Student: The target is a helix-turn-helix transcriptional regulator from Actinomycetes: MSTSAHTLDTASTTEAATYLGLSPRTLEKWRSTGRGPVYARLGRRLIVYRFEDLDNWVMANRVGGESE

The starting minibinder is: LPADQEITARVDGDRITFSIRLSDGGRVLRTASVTVSRRSLATDPIGALELIAERFEAALDEAERMGYPPPGSYPDDLLRVASEALQ

Predicted complex (target, then binder):
């Protein structure tokens, strides 16, 4: 596992939206309604997502060809 | 009207000093700085960013009390500068 010093392991709402293929407004609405990926509110004005949590959210919301 | 915002980082070995300057037409309203280790930002970005945000938001709060609402760009600027500082 390499952490490479290329980028921060967290994303802004804008970066997270790009990563997920969504608009930033969608993530903002999800936060206001208690939906979407896990995020951290740091102080009163900073929202960050961890890329690990974005990936976990995608995995948790997969819908496959086999139903249960 | 929001203040002008400039966020910078100065890297000195394992130390990274983040600074915010809030100004109006060249007049400095408030500044703040905080130093974190490069290691902490790389391995615990949530904790490091929390320390930075605590210090910067005190400055943003002061500017807001002076009549300057927080710039909408604050979160994106901070994360961009932090990412660049690790490169």
């Amino acid at each position: 596992m390499s952490t490479s010093a290329h980028t921060l392991d967290t994303a802004s709402t804008t970066e997270a939206a790009t990563y997920l293929g969504l608009s930033p407004r969608t993530l903002e609405k999800w936060r206001s309604t208690g939906r979407g990926p896990v995020y951290a509110r740091l102080g009163r004005r900073l929202i960050v997502y961890r890329f690990e949590d974005l990936d976990n959210w995608v995995m948790a919301n997969r819908v496959g060809g086999e139903s249960e | 009207l929001p203040a002008d915002q400039e966020i910078t980082a100065r890297v000195d070995g394992d130390r990274i000093t983040f600074s915010i300057r809030l100004s109006d037409g060249g007049r400095v309203l408030r500044t703040a700085s905080v130093t974190v280790s490069r290691r902490s930002l790389a391995t615990d970005p949530i904790g490091a960013l929390e320390l930075i945000a605590e210090r910067f938001e005190a400055a943003l709060d002061e500017a807001e009390r002076m009549g300057y609402p927080p710039p909408g760009s604050y979160p994106d600027d901070l994360l961009r500068v932090a990412s660049e500082a690790l490169q």

Tutor: Nothing here is measured; all structures and effects on binding are computed predictions.

Student: The first trial makes Glu50Ile and Glu57Asn in the binder. Glu50 grazes the target's Leu42. Glu57 lies against the target's Gly43, Arg44 and Arg45, hydrogen-bonding to both arginines' backbones and forming a salt bridge with Arg45. What do these substitutions do to binding?

Tutor: They are predicted to impair it. Ile50 settles against Leu42, but Asn57 manages only a hydrogen bond to Arg45. A shorter, neutral side chain probably cannot reproduce glutamate's hold on this loop.

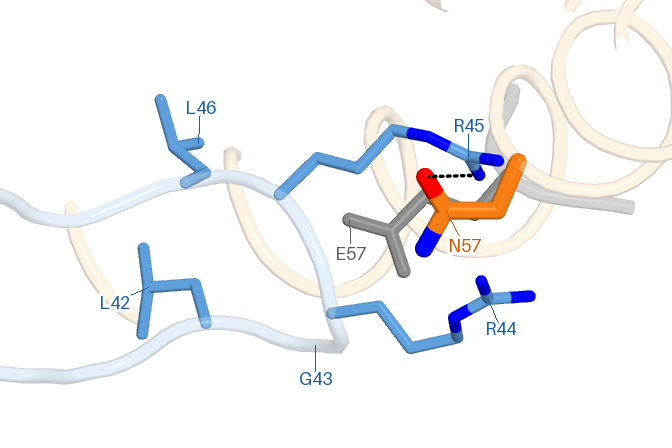
Glu57Asn, with the old side chain gray, the new one orange and target residues Leu42 to Leu46 blue. Each close-up shows one of several predicted models, with close polar atoms joined by dashes; the text counts only contacts that most of the models share.

Student: Assuming a variant were built with Glu57Arg at that loop and Leu78Ala, where leucine brushes the target's Leu46, would it beat the parent sequence?

Tutor: Probably not; it is predicted to fall short. No reliable bound arrangement emerges, perhaps because Arg57 would bring positive charge up to the target's Arg44 and Arg45.

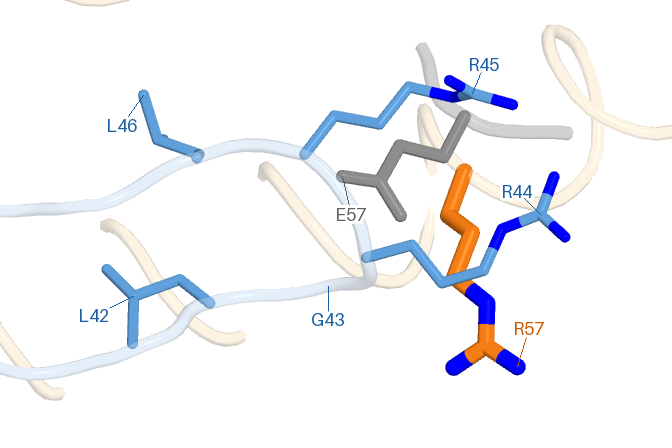
Glu57Arg beside the target's Gly43, Arg44 and Arg45.

Student: Leu49 lightly touches the target's Leu8, Thr10, Leu42, Leu46 and Val48, while Tyr74 rests against its Arg45. Do Leu49Met and Tyr74Arg make the binder less effective?

Tutor: Yes, far less in the prediction, and the binder cannot be placed with confidence. Trading an aromatic ring for a positive charge beside Arg45 is a plausible cause, though Met49 may contribute.

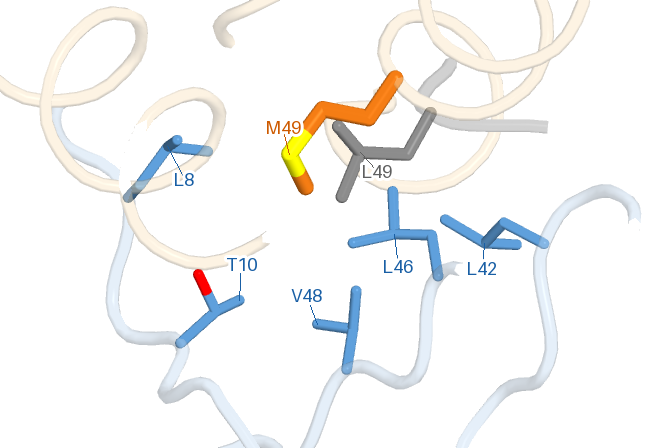
Leu49Met with the target's Leu8, Thr10, Leu42, Leu46 and Val48.

Student: Leu41 sits against the target's Leu8. Explain what Leu41Phe does together with Glu57Gln at the arginine loop.

Tutor: The pair weakens predicted binding. Phe41 still meets Leu8, but Gln57 only skims the target's Arg44 and Arg45, and the binder's Leu60 loses Arg45. Glutamine is about glutamate's size, which suggests that the carboxylate itself matters.

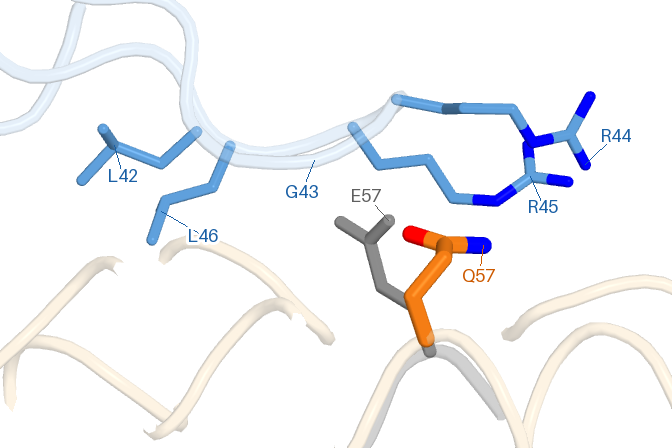
Glu57Gln near the target's Arg44 and Arg45.

Student: Would Leu49Ser with Glu50Phe outperform the parent sequence? Both old residues make light contact, Leu49 with the target's hydrophobic patch around Leu46 and Glu50 with its Leu42.

Tutor: Probably not; weaker binding is expected. The complex is too uncertain to read contacts from, although small, polar serine may be a poor match for that patch.

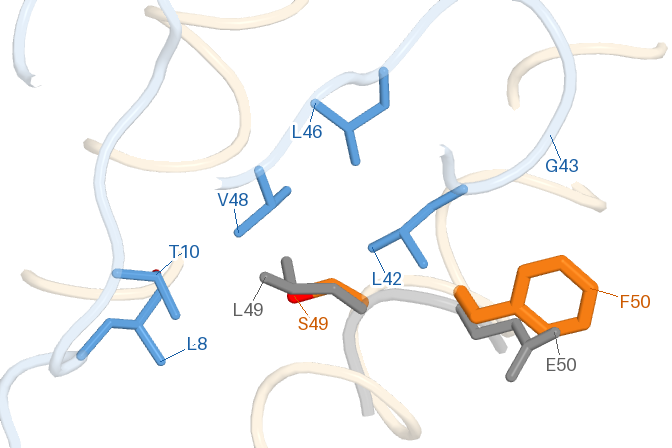
Leu49Ser and Glu50Phe with the target's Leu8, Leu42, Leu46 and Val48.

Student: Glu64 forms a salt bridge with the target's Arg45, and Leu79 contacts its Ser12, Leu46 and Val48. Do Glu64Tyr and Leu79Met render the binder less effective?

Tutor: No, it is predicted to be more effective, and both enter the parent sequence. Tyr64 only grazes Arg45, but Met79 keeps leucine's partners and adds the target's Leu8, Thr10 and Ala11. Methionine's flexible reach probably helps, though neither substitution is tested alone.

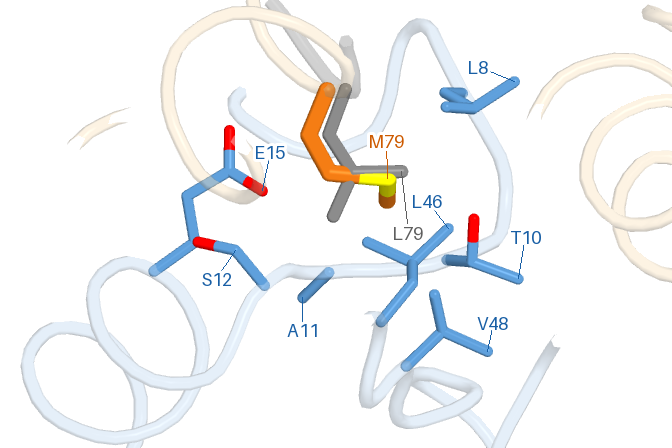
Leu79Met among the target's Leu8, Thr10, Ala11, Ser12, Leu46 and Val48.

Student: Asp61 makes salt bridges with the target's Arg44 and Arg45. What happens with Asp61Tyr plus Met79Phe, which replaces that far-reaching methionine?

Tutor: Predicted binding drops sharply, leaving no trustworthy pose. Tyrosine cannot supply the negative charge, and a rigid phenyl ring may not fit where methionine bends. Either could be responsible.

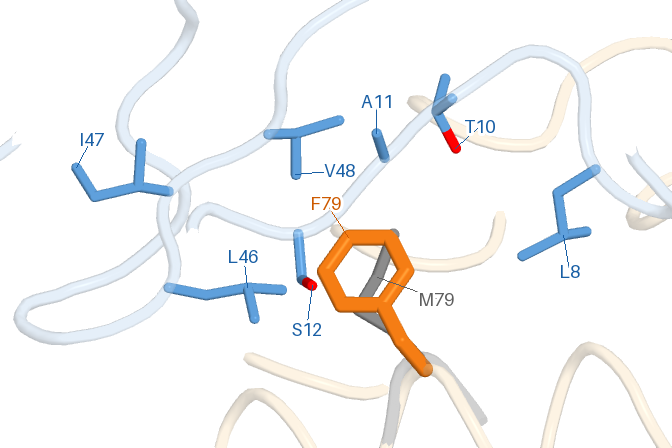
Met79Phe with the target's Leu8, Ser12, Leu46 and Val48.

Student: Ala53 just reaches the target's Leu42 and Leu46, and Asp76 hydrogen-bonds to its Ser12 and Thr14. If built, would Ala53Glu with Asp76Lys beat the parent sequence?

Tutor: Probably not; it is expected to fall far short. Glu53 presses against both leucines, but Lys76 finds no stable partner, and the contacts of the binder's Ile46 and Glu57 shift. Losing aspartate's hydrogen bonds may be costly, as may putting a charge against leucines.

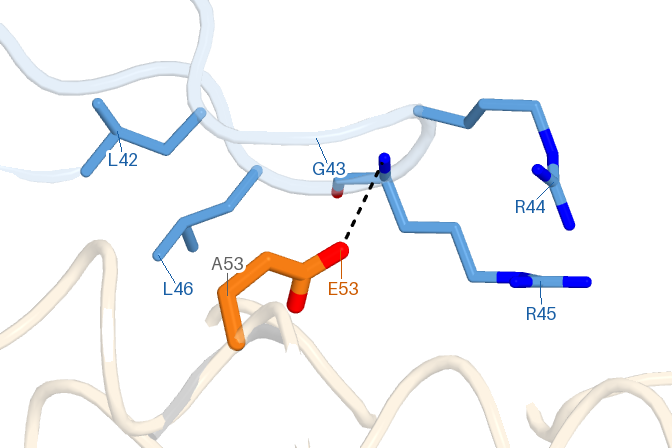
Ala53Glu beside the target's Leu42 and Leu46.

Student: Does Leu49Ala at the hydrophobic patch, combined with Glu57His at the arginine loop, make binding less effective?

Tutor: Yes, according to the prediction. His57 leans on the target's Arg45 without glutamate's hydrogen bonds or salt bridge, and Ala49 brushes only Leu42 and Leu46. The binder's Met79 also loses the target's Leu8, Thr10 and Leu46, so both regions seem to loosen.

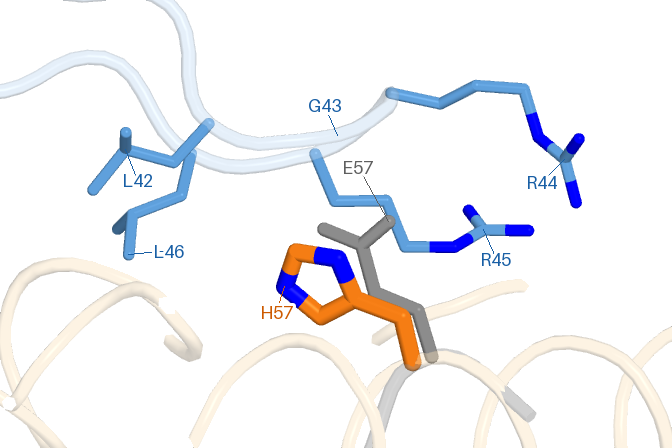
Glu57His with the target's Gly43, Arg44 and Arg45.

Student: Ile46 nestles against the target's Thr10, Leu42 and Val48. Explain the effect of Ile46Glu together with Glu57Trp, which replaces the loop-binding glutamate.

Tutor: Modelled binding is severely impaired, with no convincing complex. Glu46 would put charge on a largely nonpolar surface, while Trp57 would offer the arginines bulk in place of an acid. Both plausibly hurt.

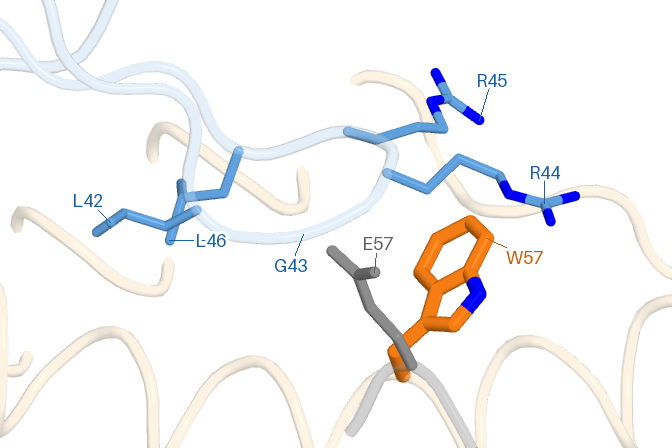
Glu57Trp alongside target residues Leu42 to Leu46.

Student: Leu41 still contacts the target's Leu8, and Glu50 now lies against its Leu42. Would a Leu41Ala, Glu50Asn variant bind better than the parent sequence?

Tutor: Probably not; the prediction is worse. Asn50 retains Leu42, but Ala41 has no lasting contact. The binder's Pro45, Met79 and Leu86 also lose the target's Thr10, Leu8 and Thr7, respectively. Leucine's bulk may help hold that N-terminal stretch in place.

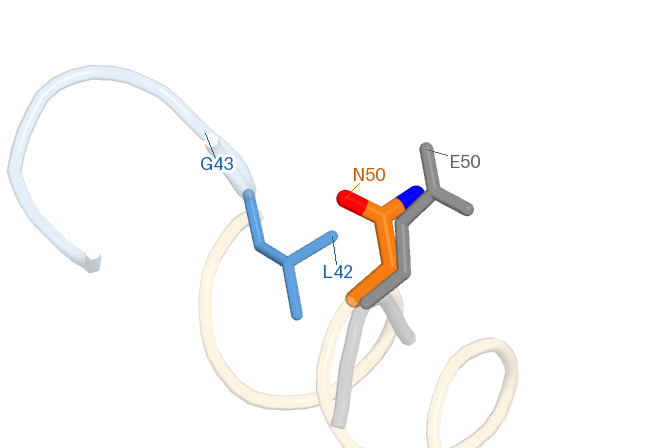
Glu50Asn near the target's Leu42 and Gly43.

Student: Ala53 skims the target's Leu42 and Leu46, and Leu78 skims Leu46 too. Is the binder less effective with Ala53Gln and Leu78Phe?

Tutor: No, it is predicted to be about equally effective, so neither is kept. Gln53 contacts both leucines and hydrogen-bonds to Leu42's backbone, while Phe78 meets Leu46. The binder's Ile46 trades the target's Leu42 for Arg50, and Glu57 and Met79 lose some packing, so gains and losses may cancel.

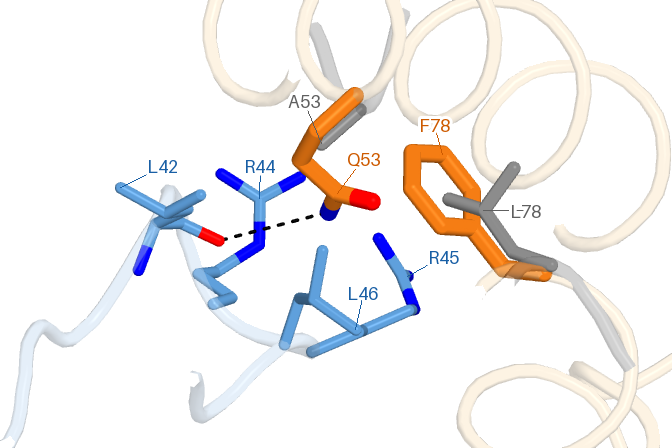
Ala53Gln and Leu78Phe with the target's Leu42, Arg44, Arg45 and Leu46.

Student: Glu50 rests on the target's Leu42, and Leu60 on its Arg45. What do Glu50Tyr and Leu60Gln do?

Tutor: They enhance predicted binding, and both are carried forward. Gln60 stays against Arg45 and adds a hydrogen bond to it. Tyr50 only brushes the target's Leu42 and Gly43, and the binder's Gln87 picks up Thr7. The new hydrogen bond is a reasonable explanation, but its share is not isolated.

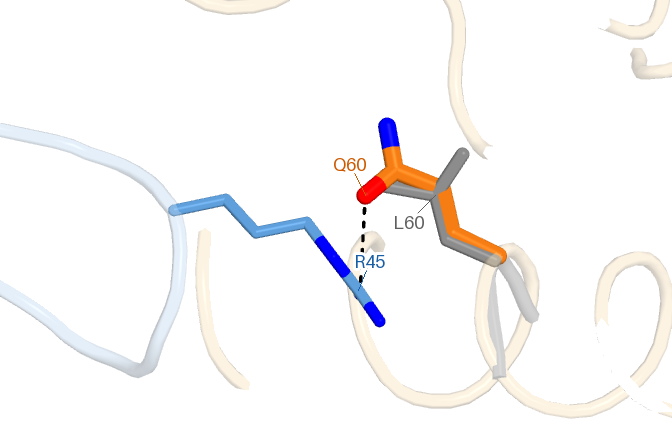
Leu60Gln beside the target's Arg45.

Student: Glu57 still bonds to the target's loop backbone, and Asp76 to its Ser12 and Thr14. Would Glu57Trp with Asp76Tyr beat this parent sequence?

Tutor: Probably not; computed binding is much poorer, and the binder's placement is unresolved. Large aromatics likely cannot recreate the hydrogen bonds of these compact acids.

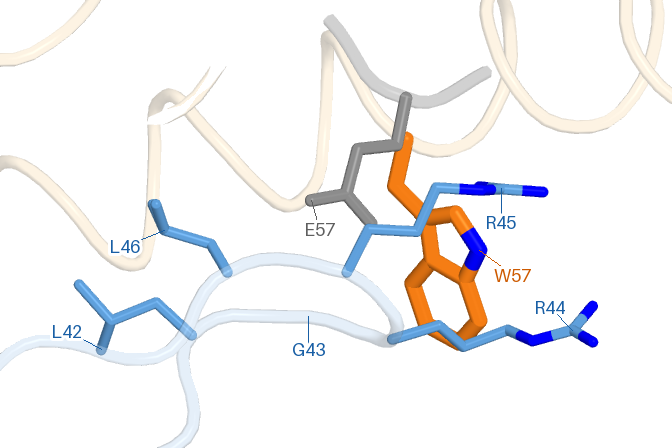
Glu57Trp with the target's Gly43, Arg44 and Arg45.

Student: Leu51 has no persistent target contact, and Ser83 grazes the target's Thr7 and Leu8. Do Leu51Arg and Ser83Thr make the binder less effective?

Tutor: No, more effective in the prediction, and both join the parent sequence. Thr83 fits against Thr7, perhaps helped by its extra methyl group, while the binder's Gln87 loses that contact. Arg51 has no steady target partner, so contacts do not explain any part it plays.

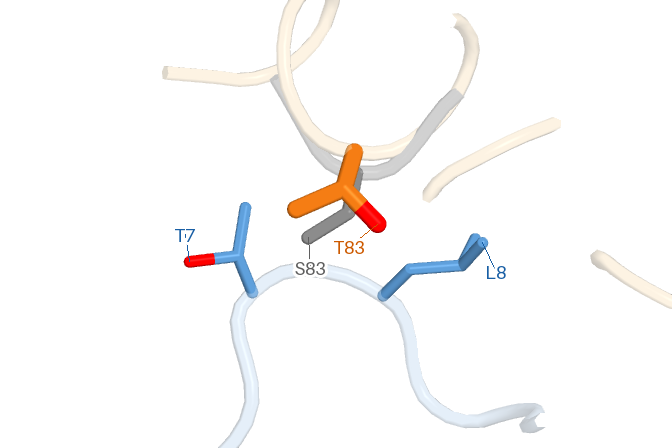
Ser83Thr near the target's Thr7 and Leu8.

Student: Leu49 remains in light contact with the hydrophobic patch, and Tyr74 lies against the target's Arg45. Explain what Leu49Ile and Tyr74His do.

Tutor: They greatly impair predicted binding, and no dependable pose appears. Histidine may cover Arg45 less well than tyrosine, or branched isoleucine may sit awkwardly in the helix. Tyr74 only ever changes together with Leu49, so the blame stays uncertain.

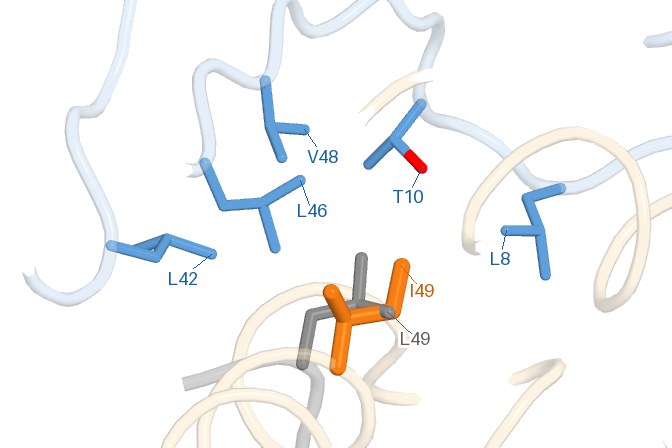
Leu49Ile with the target's Thr10, Leu42, Leu46 and Val48.

Student: Suppose Leu49Arg at that patch were combined with Glu57Arg at the loop. Would it surpass the parent sequence?

Tutor: Probably not; it is expected to bind far worse, with no credible complex. Arg49 would likely bury a charge among nonpolar groups, and Arg57 would face the target's own arginines.

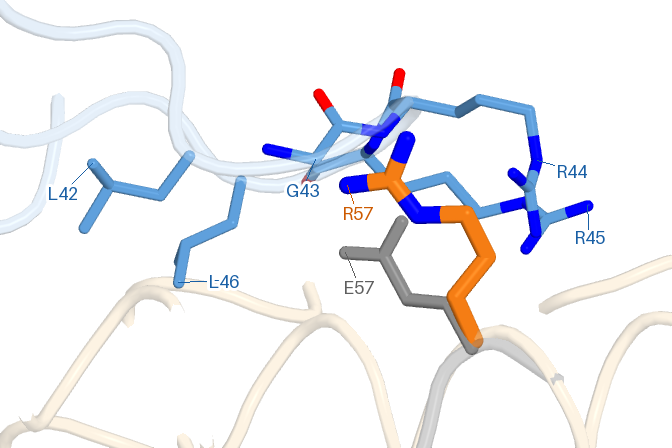
Glu57Arg, laid onto the earlier design's pose, with target residues Leu42 to Leu46.

Student: Which design is best overall?

Tutor: The one carrying Glu50Tyr, Leu51Arg, Leu60Gln, Glu64Tyr, Leu79Met and Ser83Thr. It is predicted to bind far better than the start, with a confidently modelled interface: LPADQEITARVDGDRITFSIRLSDGGRVLRTASVTVSRRSLATDPIGALYRIAERFEAAQDEAYRMGYPPPGSYPDDLMRVATEALQ

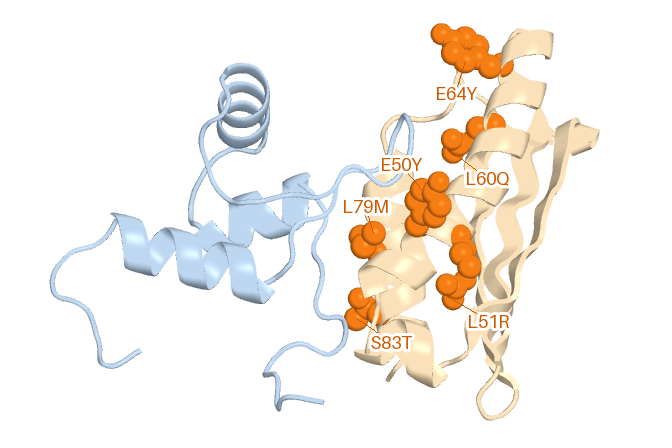
The whole final complex, with the target pale blue, the binder pale orange and side chains that differ from the start as orange spheres.

Student: What does this target want from a binder?

Tutor: At the target's Arg44 and Arg45, the predictions favor acidic and polar partners: Glu57 for backbone hydrogen bonds, Asp61 for salt bridges and Gln60 for a further hydrogen bond, with Tyr74's ring against Arg45. They also favor Asp76 for bonding to the target's Ser12 and Thr14.

For the target's N-terminal stretch and the patch of Leu42, Leu46 and Val48, they favor mostly nonpolar packing from the binder's Leu41, Ile46, flexible Met79, Thr83 and Leu86, with Leu49 retained nearby.

Substitutions come in pairs, so these individual preferences are inferences. Still, the predictions argue against replacing Glu57, Asp61 or Asp76, shrinking Leu41, facing the arginines with positive charge, or putting charge into the hydrophobic patch.